Designing a minibinder against a bacterial histidine phosphatase family protein

Target sequence: MRLYIIRHADPDYENGTITPEGHLEAKALAERLEDEGIDEIFCSPLNRAIHTMQYTARRLTIKPAIVPWFKELEDWDVEWPPGNRIAAWNVHGEWLRQTKPYPTNDNWHHMVPYLNRGLEVKLRQLHQESDQFMESLGYRREEGKYRILRSNTRKIAIFCHHGLGVTWLSHLLELPLPLMWTGFWMAPSSVTTILMDERSAQWAVPRCLGFSDISHLYKTGLPISTQGLVANVD

Starting binder sequence: SEERKKEYERVKKAKEEDKAIFAHFSKLLAEQAKDNKDTLSKEELDNLVSQYESLKELADEMMKYSDEKLKELQ

Structure prediction before any mutation:
Amino acid sequence: MRLYIIRHADPDYENGTITPEGHLEAKALAERLEDEGIDEIFCSPLNRAIHTMQYTARRLTIKPAIVPWFKELEDWDVEWPPGNRIAAWNVHGEWLRQTKPYPTNDNWHHMVPYLNRGLEVKLRQLHQESDQFMESLGYRREEGKYRILRSNTRKIAIFCHHGLGVTWLSHLLELPLPLMWTGFWMAPSSVTTILMDERSAQWAVPRCLGFSDISHLYKTGLPISTQGLVANVD
Amino acid sequence: SEERKKEYERVKKAKEEDKAIFAHFSKLLAEQAKDNKDTLSKEELDNLVSQYESLKELADEMMKYSDEKLKELQ
Repeated sequence: MRLYIIRHADPDYENGTITPEGHLEAKALAERLEDEGIDEIFCSPLNRAIHTMQYTARRLTIKPAIVPWFKELEDWDVEWPPGNRIAAWNVHGEWLRQTKPYPTNDNWHHMVPYLNRGLEVKLRQLHQESDQFMESLGYRREEGKYRILRSNTRKIAIFCHHGLGVTWLSHLLELPLPLMWTGFWMAPSSVTTILMDERSAQWAVPRCLGFSDISHLYKTGLPISTQGLVANVD
Repeated sequence: SEERKKEYERVKKAKEEDKAIFAHFSKLLAEQAKDNKDTLSKEELDNLVSQYESLKELADEMMKYSDEKLKELQ
């Protein structure tokens, strides 16, 4: 199985949709996804994801399923500086890389800036949703690996968001969450491809084949949106 | 120059924000240790102490860098 995790096209947050540039990105994306041979489409309930997804669903004549837990992570924030709130994935990476002890998947929520934010409870809920979703697709999570219940070569497109996508990848790939948050950025309309790597009859391990791929933008001469980047974006 | 003035204000603002952040997180770590003194394991207490000491070292280093940089830009 392949998962194609897609960040919505260039967002218009004021109007709850995508920009004119985002519509061009979403059209180019649909052409690319047709070439991939997508079998199923799942989508966030948020309009900016739906408006991105619709070009692909129409082009492929696939009825999408709306999946509530693919919505952007709301209220996943920390104080930075005091009196100001930023998204958990916008914490300064140079801080985390200098912290002692070094952040791990086991200790991160005991450490500033994440201490007492309740993010570990929200993360467990997201992990439960992911495990149920993956099991419905034929893969049961067991101690960081996936038992093959139904081996398959299906190609599944998932239209979602940057915060959700990077957070979910930490779970799928067994990578430290604070380092995923600060070291990885999904461009608008980008495609991240995860293979359920079935190296045995019993086990599959998710393997990233490409992260934040914008080949459809390059192919069509469209610029890459820098939305969500805050420094050195020229 | 205009470039030096922009860099001076950028470094000055960053220093003030960092100082506020370090003070805030130092307070949170101290409160966590105090409020849970009787329930934290030795490992959990050692983690809080290590974070506090690391935070203090980082703050001292960054304040020193910022002060030297501001002096050069004057």

Every structure and binding outcome here comes from computation rather than experiment.

1. Is the variant with aspartate in place of the binder's Phe25 predicted to strengthen or weaken binding? Prediction: it weakens it greatly. Phe25, on the first helix, rests against the target's Trp80, Trp95, Val112 and Pro113. With aspartate, no reliable bound arrangement emerges, probably because a small, charged side chain cannot cover this hydrophobic patch. Phe25 stays.

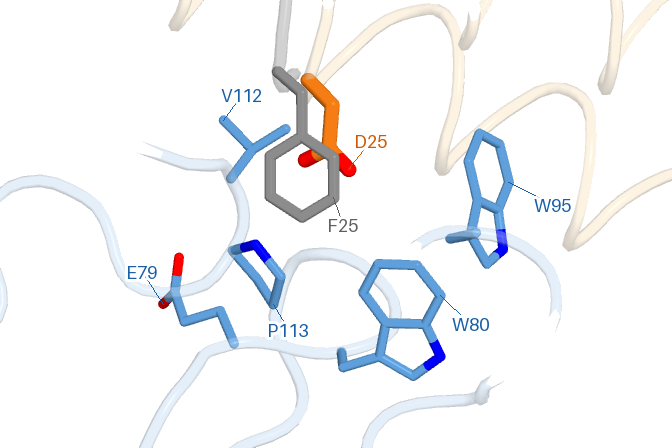
Aspartate (orange) in place of Phe25 (gray), with the target's Glu79, Trp80, Trp95, Val112 and Pro113 in blue. Throughout, dashed lines are the polar contacts of just the one model drawn; the description keeps to bonds found in a majority of the models.

2. Is the variant with histidine in place of the binder's Phe22 going to bind worse? Prediction: yes, much worse. Phe22, about a turn from Phe25, lies against the target's Trp95, and the variant cannot be placed with confidence. Histidine keeps a ring, but a smaller, more polar one may be a poor partner for tryptophan. Phe22 is kept.

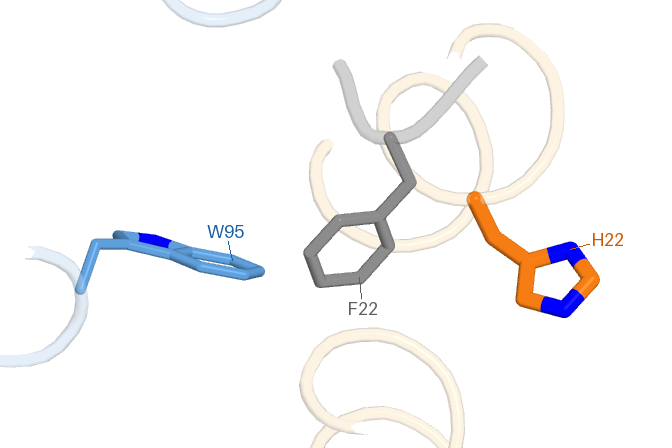
Histidine in place of Phe22, with the target's Trp95.

3. Is phenylalanine in place of the binder's Leu29 an upgrade? Prediction: no, more of a sidegrade. Both side chains meet the target's Val112 from the first helix. Elsewhere, the binder's Ser50 gains a hydrogen bond to the target backbone and its Gln51 loses one. The ring seems to fit without adding anything, and Leu29 remains.

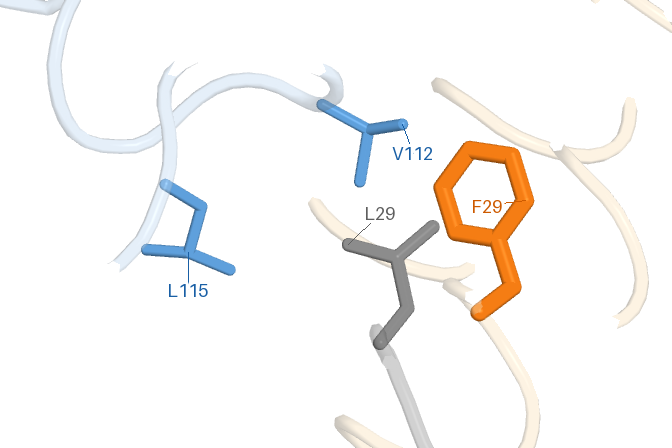
Phenylalanine in place of Leu29, with the target's Val112 and Leu115.

4. Is lysine in place of the binder's Phe25 affinity-enhancing, affinity-reducing or affinity-neutral? Prediction: strongly affinity-reducing. The ring's packing against the target's Trp80, Trp95, Val112 and Pro113 gives way to an uncertain placement. Despite lysine's long carbon chain, a positive charge appears as unwelcome here as a negative one. The replacement is dropped.

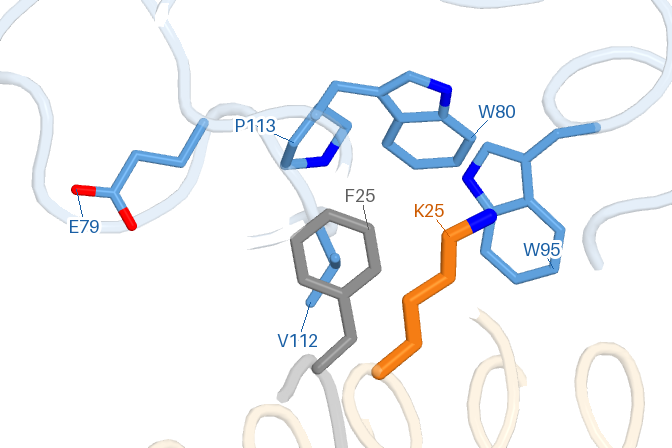
Lysine in place of Phe25, with the target's Glu79, Trp80, Trp95, Val112 and Pro113.

5. Up, down or flat: binding with proline in place of the binder's Gln51? Prediction: down. From the second helix, Gln51 hydrogen-bonds to the backbone of the target's His110 and Val112, leans on Met111, and makes a backbone-to-backbone bond with Lys100. The variant has no dependable fit. Proline cannot donate hydrogen bonds and may also bend the helix, so Gln51 stays.

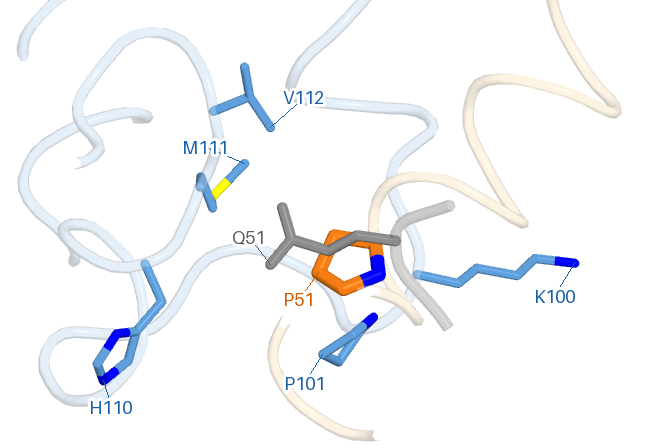
Proline in place of Gln51, with the target's Lys100, Pro101, His110, Met111 and Val112.

6. Does valine in place of the binder's Leu55 strengthen or weaken binding? Prediction: neither; it stays about the same. Valine keeps this second-helix position against the target's Trp95, and the binder's Leu58 now touches that tryptophan too. A smaller hydrophobic side chain apparently suffices, but Leu55 is retained.

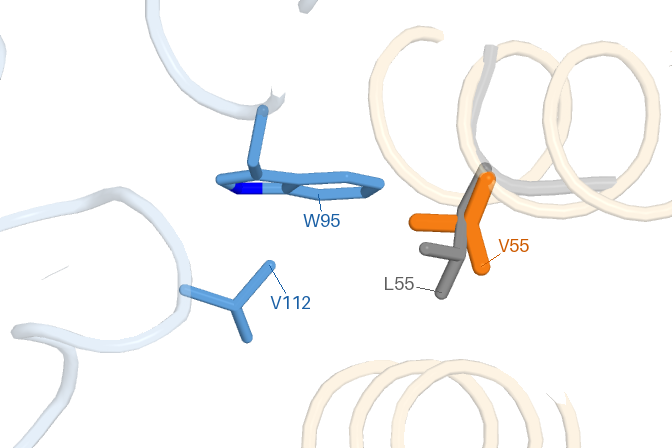
Valine in place of Leu55, with the target's Trp95 and Val112.

7. Will the variant with valine in place of the binder's Ala20 bind worse? Prediction: no, about equally. Ala20, on the first helix, only grazes the target's Pro82, while valine settles against it. The extra contact with this loop seems to count for little, and Ala20 stays.

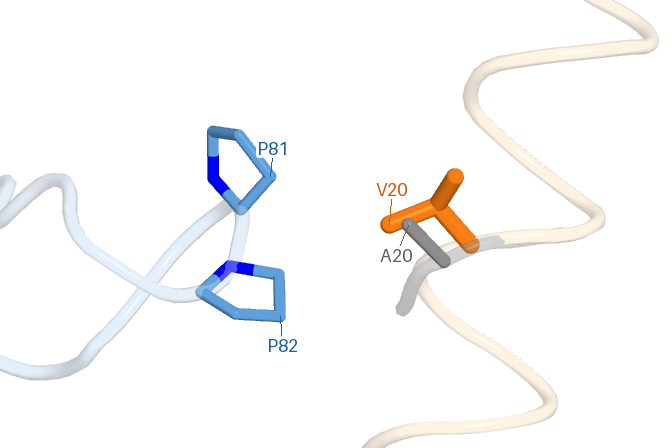
Valine in place of Ala20, with the target's Pro81 and Pro82.

8. Is tyrosine in place of the binder's Gln51 an upgrade? Prediction: no, a downgrade. Glutamine bonds to the target backbone at Lys100, His110 and Val112, whereas the tyrosine variant finds no convincing position. Like proline, tyrosine lacks the side-chain amide that probably suits this site, and its ring may crowd it. Gln51 is kept.

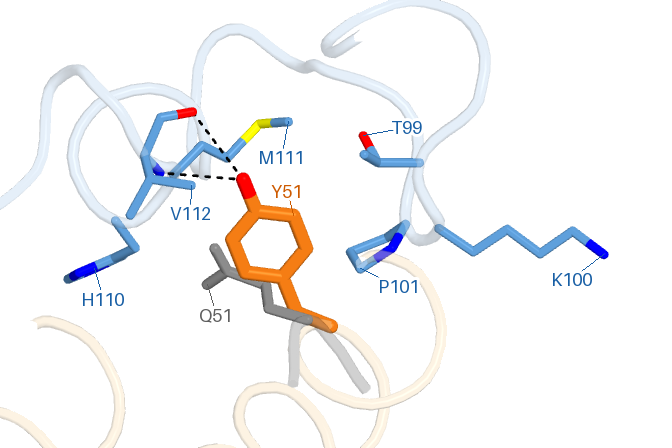
Tyrosine in place of Gln51, with the target's Thr99, Lys100, Pro101, His110, Met111 and Val112.

9. Does glutamine in place of the binder's Leu58 enhance affinity, reduce it or leave it alone? Prediction: affinity-neutral. Either side chain lies against the target's Gln98 from the second helix. That partner is itself polar, which may be why a polar replacement is tolerated. Leu58 remains.

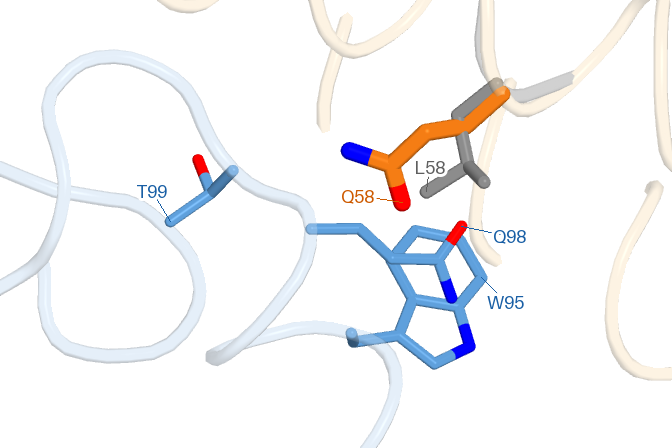
Glutamine in place of Leu58, with the target's Trp95, Gln98 and Thr99.

10. Up, down or flat: binding with glutamate in place of the binder's Phe25? Prediction: down. The decline is milder than with aspartate or lysine, but again the complex cannot be modelled reliably. The likely cause is the same: a charge replaces the ring that covers the target's Trp80, Trp95, Val112 and Pro113. The starting binder is still the best design so far.

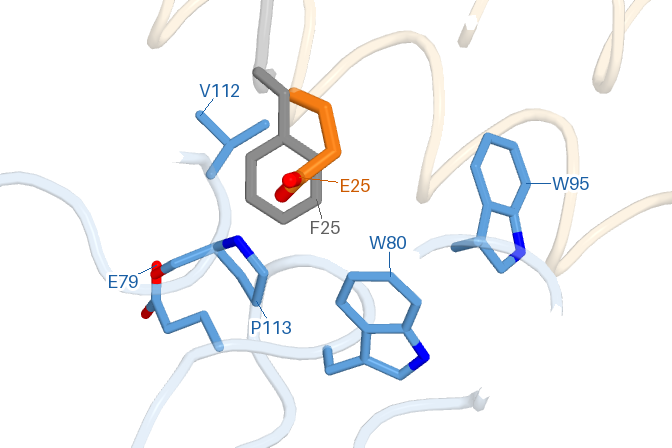
Glutamate in place of Phe25, with the target's Glu79, Trp80, Trp95, Val112 and Pro113.

11. Does methionine in place of the binder's Leu29 strengthen or weaken binding? Prediction: it strengthens it greatly. Methionine only brushes the target's Val112, where leucine sits snugly. The binder's Ser50 gains a hydrogen bond to the backbone of the target's Lys100, and its Gln51 meets the target's Thr99 but loses the bond to His110. Phenylalanine causes similar shifts without benefit, so the contacts do not explain the gain, though methionine's flexibility may help the helices settle. This variant becomes the best design so far.

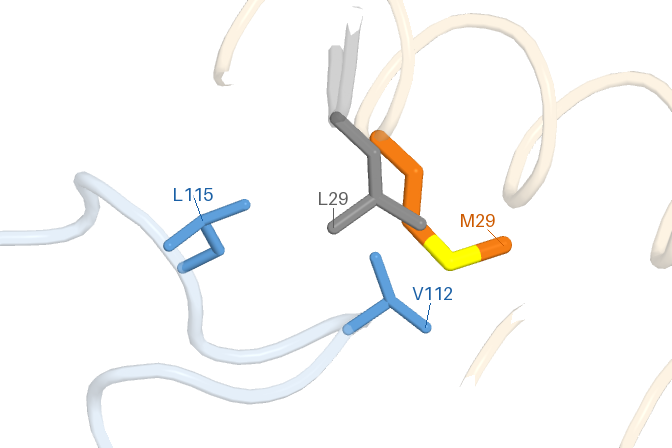
Methionine in place of Leu29, with the target's Val112 and Leu115.

12. Is the variant with methionine in place of the binder's Glu17 going to bind worse? Prediction: no, better. Glu17, on the first helix, has no lasting contact with the target, while methionine lightly reaches its Trp80, Pro81 and His92. The binder's Ile21 also comes to rest on that histidine, though its His24 leaves the target's Pro82. An uncharged, hydrophobic side chain plausibly suits these rings better. Met17 joins Met29 in the best design so far.

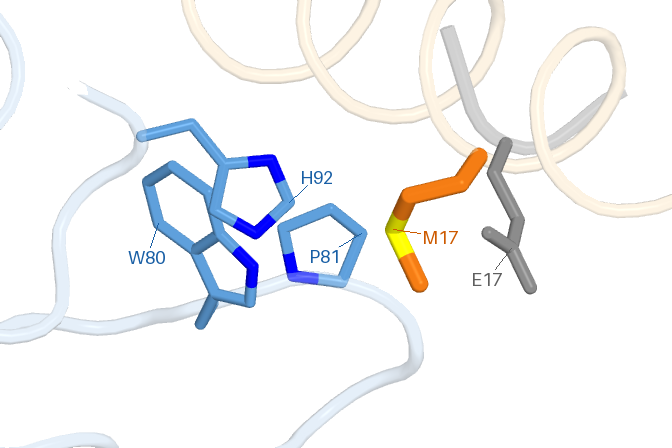
Methionine in place of Glu17, with the target's Trp80, Pro81 and His92.

13. Is leucine in place of the binder's Met29 an upgrade? Prediction: no, a large downgrade. In the current design methionine sits against the target's Val112, as does the restored leucine. The binder's His24 and Gln51 regain hydrogen bonds, while its Ala20 and Ile21 part from the target's Pro81 and His92. These mixed shifts hardly explain so large a drop, but the reversal supports methionine's value. Met29 stays.

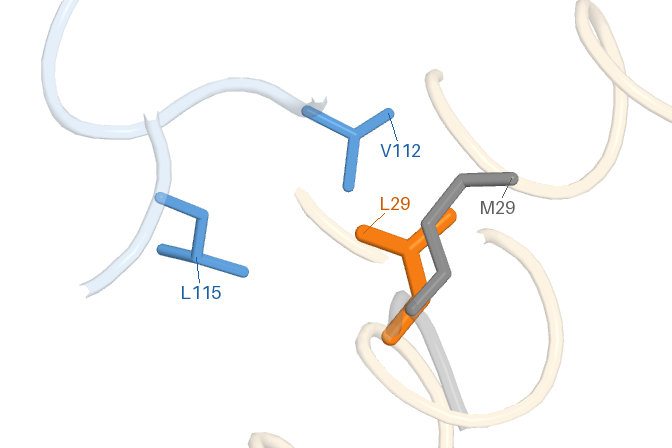
Leucine in place of Met29, with the target's Val112 and Leu115.

14. Is aspartate in place of the binder's Leu55 affinity-enhancing, affinity-reducing or affinity-neutral? Prediction: affinity-reducing. Leu55 now contacts the target's Trp95, Gln98 and Thr99, whereas aspartate keeps only Trp95. The binder's Ser54 and Glu57 lose hydrogen bonds to the target's Gln98, and its Met62 leaves Glu94. Since valine is tolerated, charge beside the tryptophan seems a likelier problem than size. Leu55 is kept.

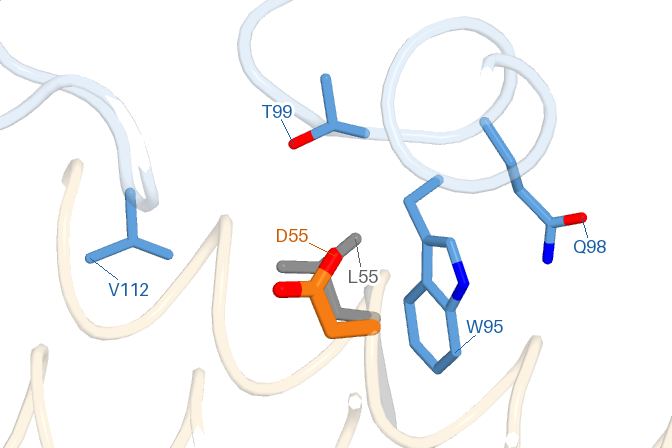
Aspartate in place of Leu55, with the target's Trp95, Gln98, Thr99 and Val112.

15. Up, down or flat: binding with histidine in place of the binder's Gln32? Prediction: up. Both residues, on the first helix, lean on the target's Leu115 and hydrogen-bond to Asn116. The binder's Gln51 recovers its bond to the backbone of the target's His110, while its Leu55 lets go of Gln98. A stiffer ring may hold the same contacts more steadily, though they alone do not show why. His32 is carried into the best design so far.

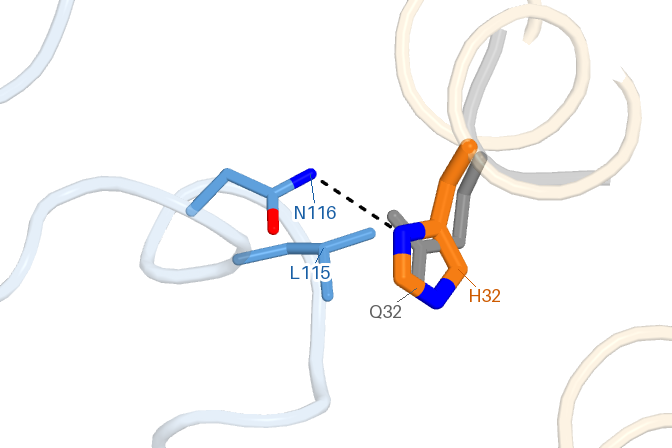
Histidine in place of Gln32, with the target's Leu115 and Asn116.

16. Does asparagine in place of the binder's Phe25 strengthen or weaken binding? Prediction: it weakens it. Asparagine still touches the target's Val112 but gives up Trp80, Trp95 and Pro113. Because it is neutral, the trouble at this position probably goes beyond charge to the loss of a broad hydrophobic surface. Phe25 remains.

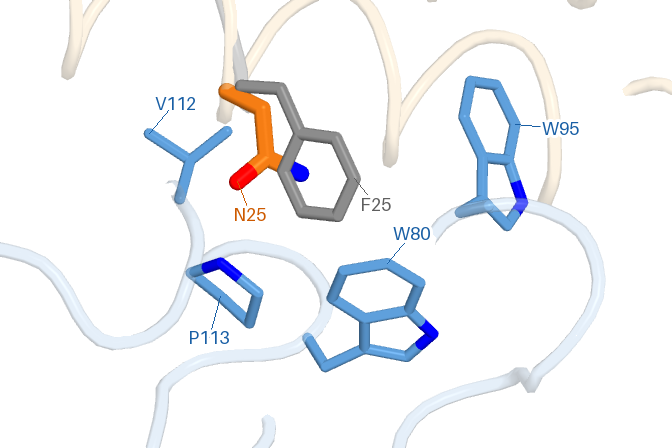
Asparagine in place of Phe25, with the target's Trp80, Trp95, Val112 and Pro113.

17. Will the variant with tyrosine in place of the binder's Met29 bind worse? Prediction: yes, much worse. Tyrosine keeps the contact with the target's Val112, but the binder's Gln51 loses its bonds to the backbone of that residue and His110, and its Ile21 leaves the target's His92. Like leucine and phenylalanine, tyrosine is less pliable than methionine and may seat the binder less well. Met29 is retained.

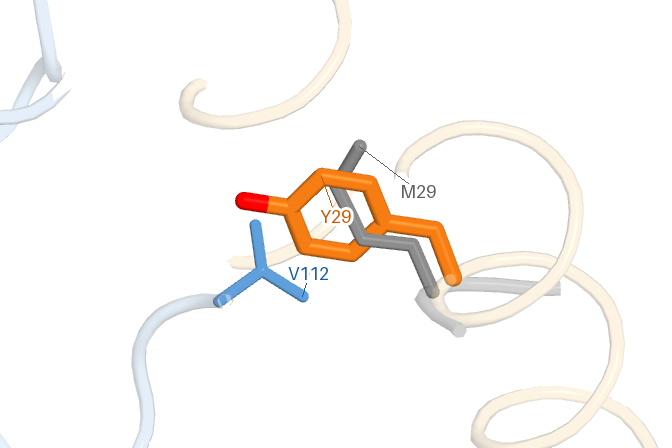
Tyrosine in place of Met29, with the target's Val112.

The best design overall has methionine in place of both Glu17 and Leu29, and histidine in place of Gln32. It is predicted to bind far better than the starting binder, with a confidently modelled interface.

Final binder sequence: SEERKKEYERVKKAKEMDKAIFAHFSKLMAEHAKDNKDTLSKEELDNLVSQYESLKELADEMMKYSDEKLKELQ

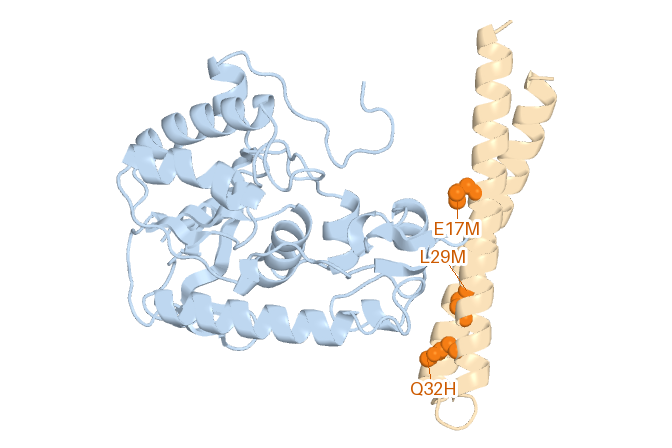
The final complex, with the target in pale blue, the binder in pale orange and the side chains that differ from the start as orange spheres.

What does this target want from a binder? The predictions favor hydrophobic cover for the target's Trp80, Trp95, Val112 and Pro113. The binder supplies it with phenylalanine at positions 22 and 25 and an aliphatic side chain, leucine or valine, at 55. Its Ile21, Leu28, Ala59 and Met62 also contribute contacts, though none is tested by replacement.

Around that core, the predictions favor glutamine at binder position 51 for bonding to the target's backbone, methionine at 29 beside the target's Val112, methionine at 17 near its Trp80, Pro81 and His92, and histidine at 32 against its Leu115 and Asn116. Binder positions 20 and 58 appear more forgiving, accepting valine and glutamine respectively.

The modelled results argue against charged or small polar side chains at binder position 25, histidine at 22, aspartate at 55, and proline or tyrosine at 51. At 29, leucine, phenylalanine and tyrosine all reach the target's Val112, yet none matches methionine's predicted benefit, so making a contact is not enough to judge a side chain.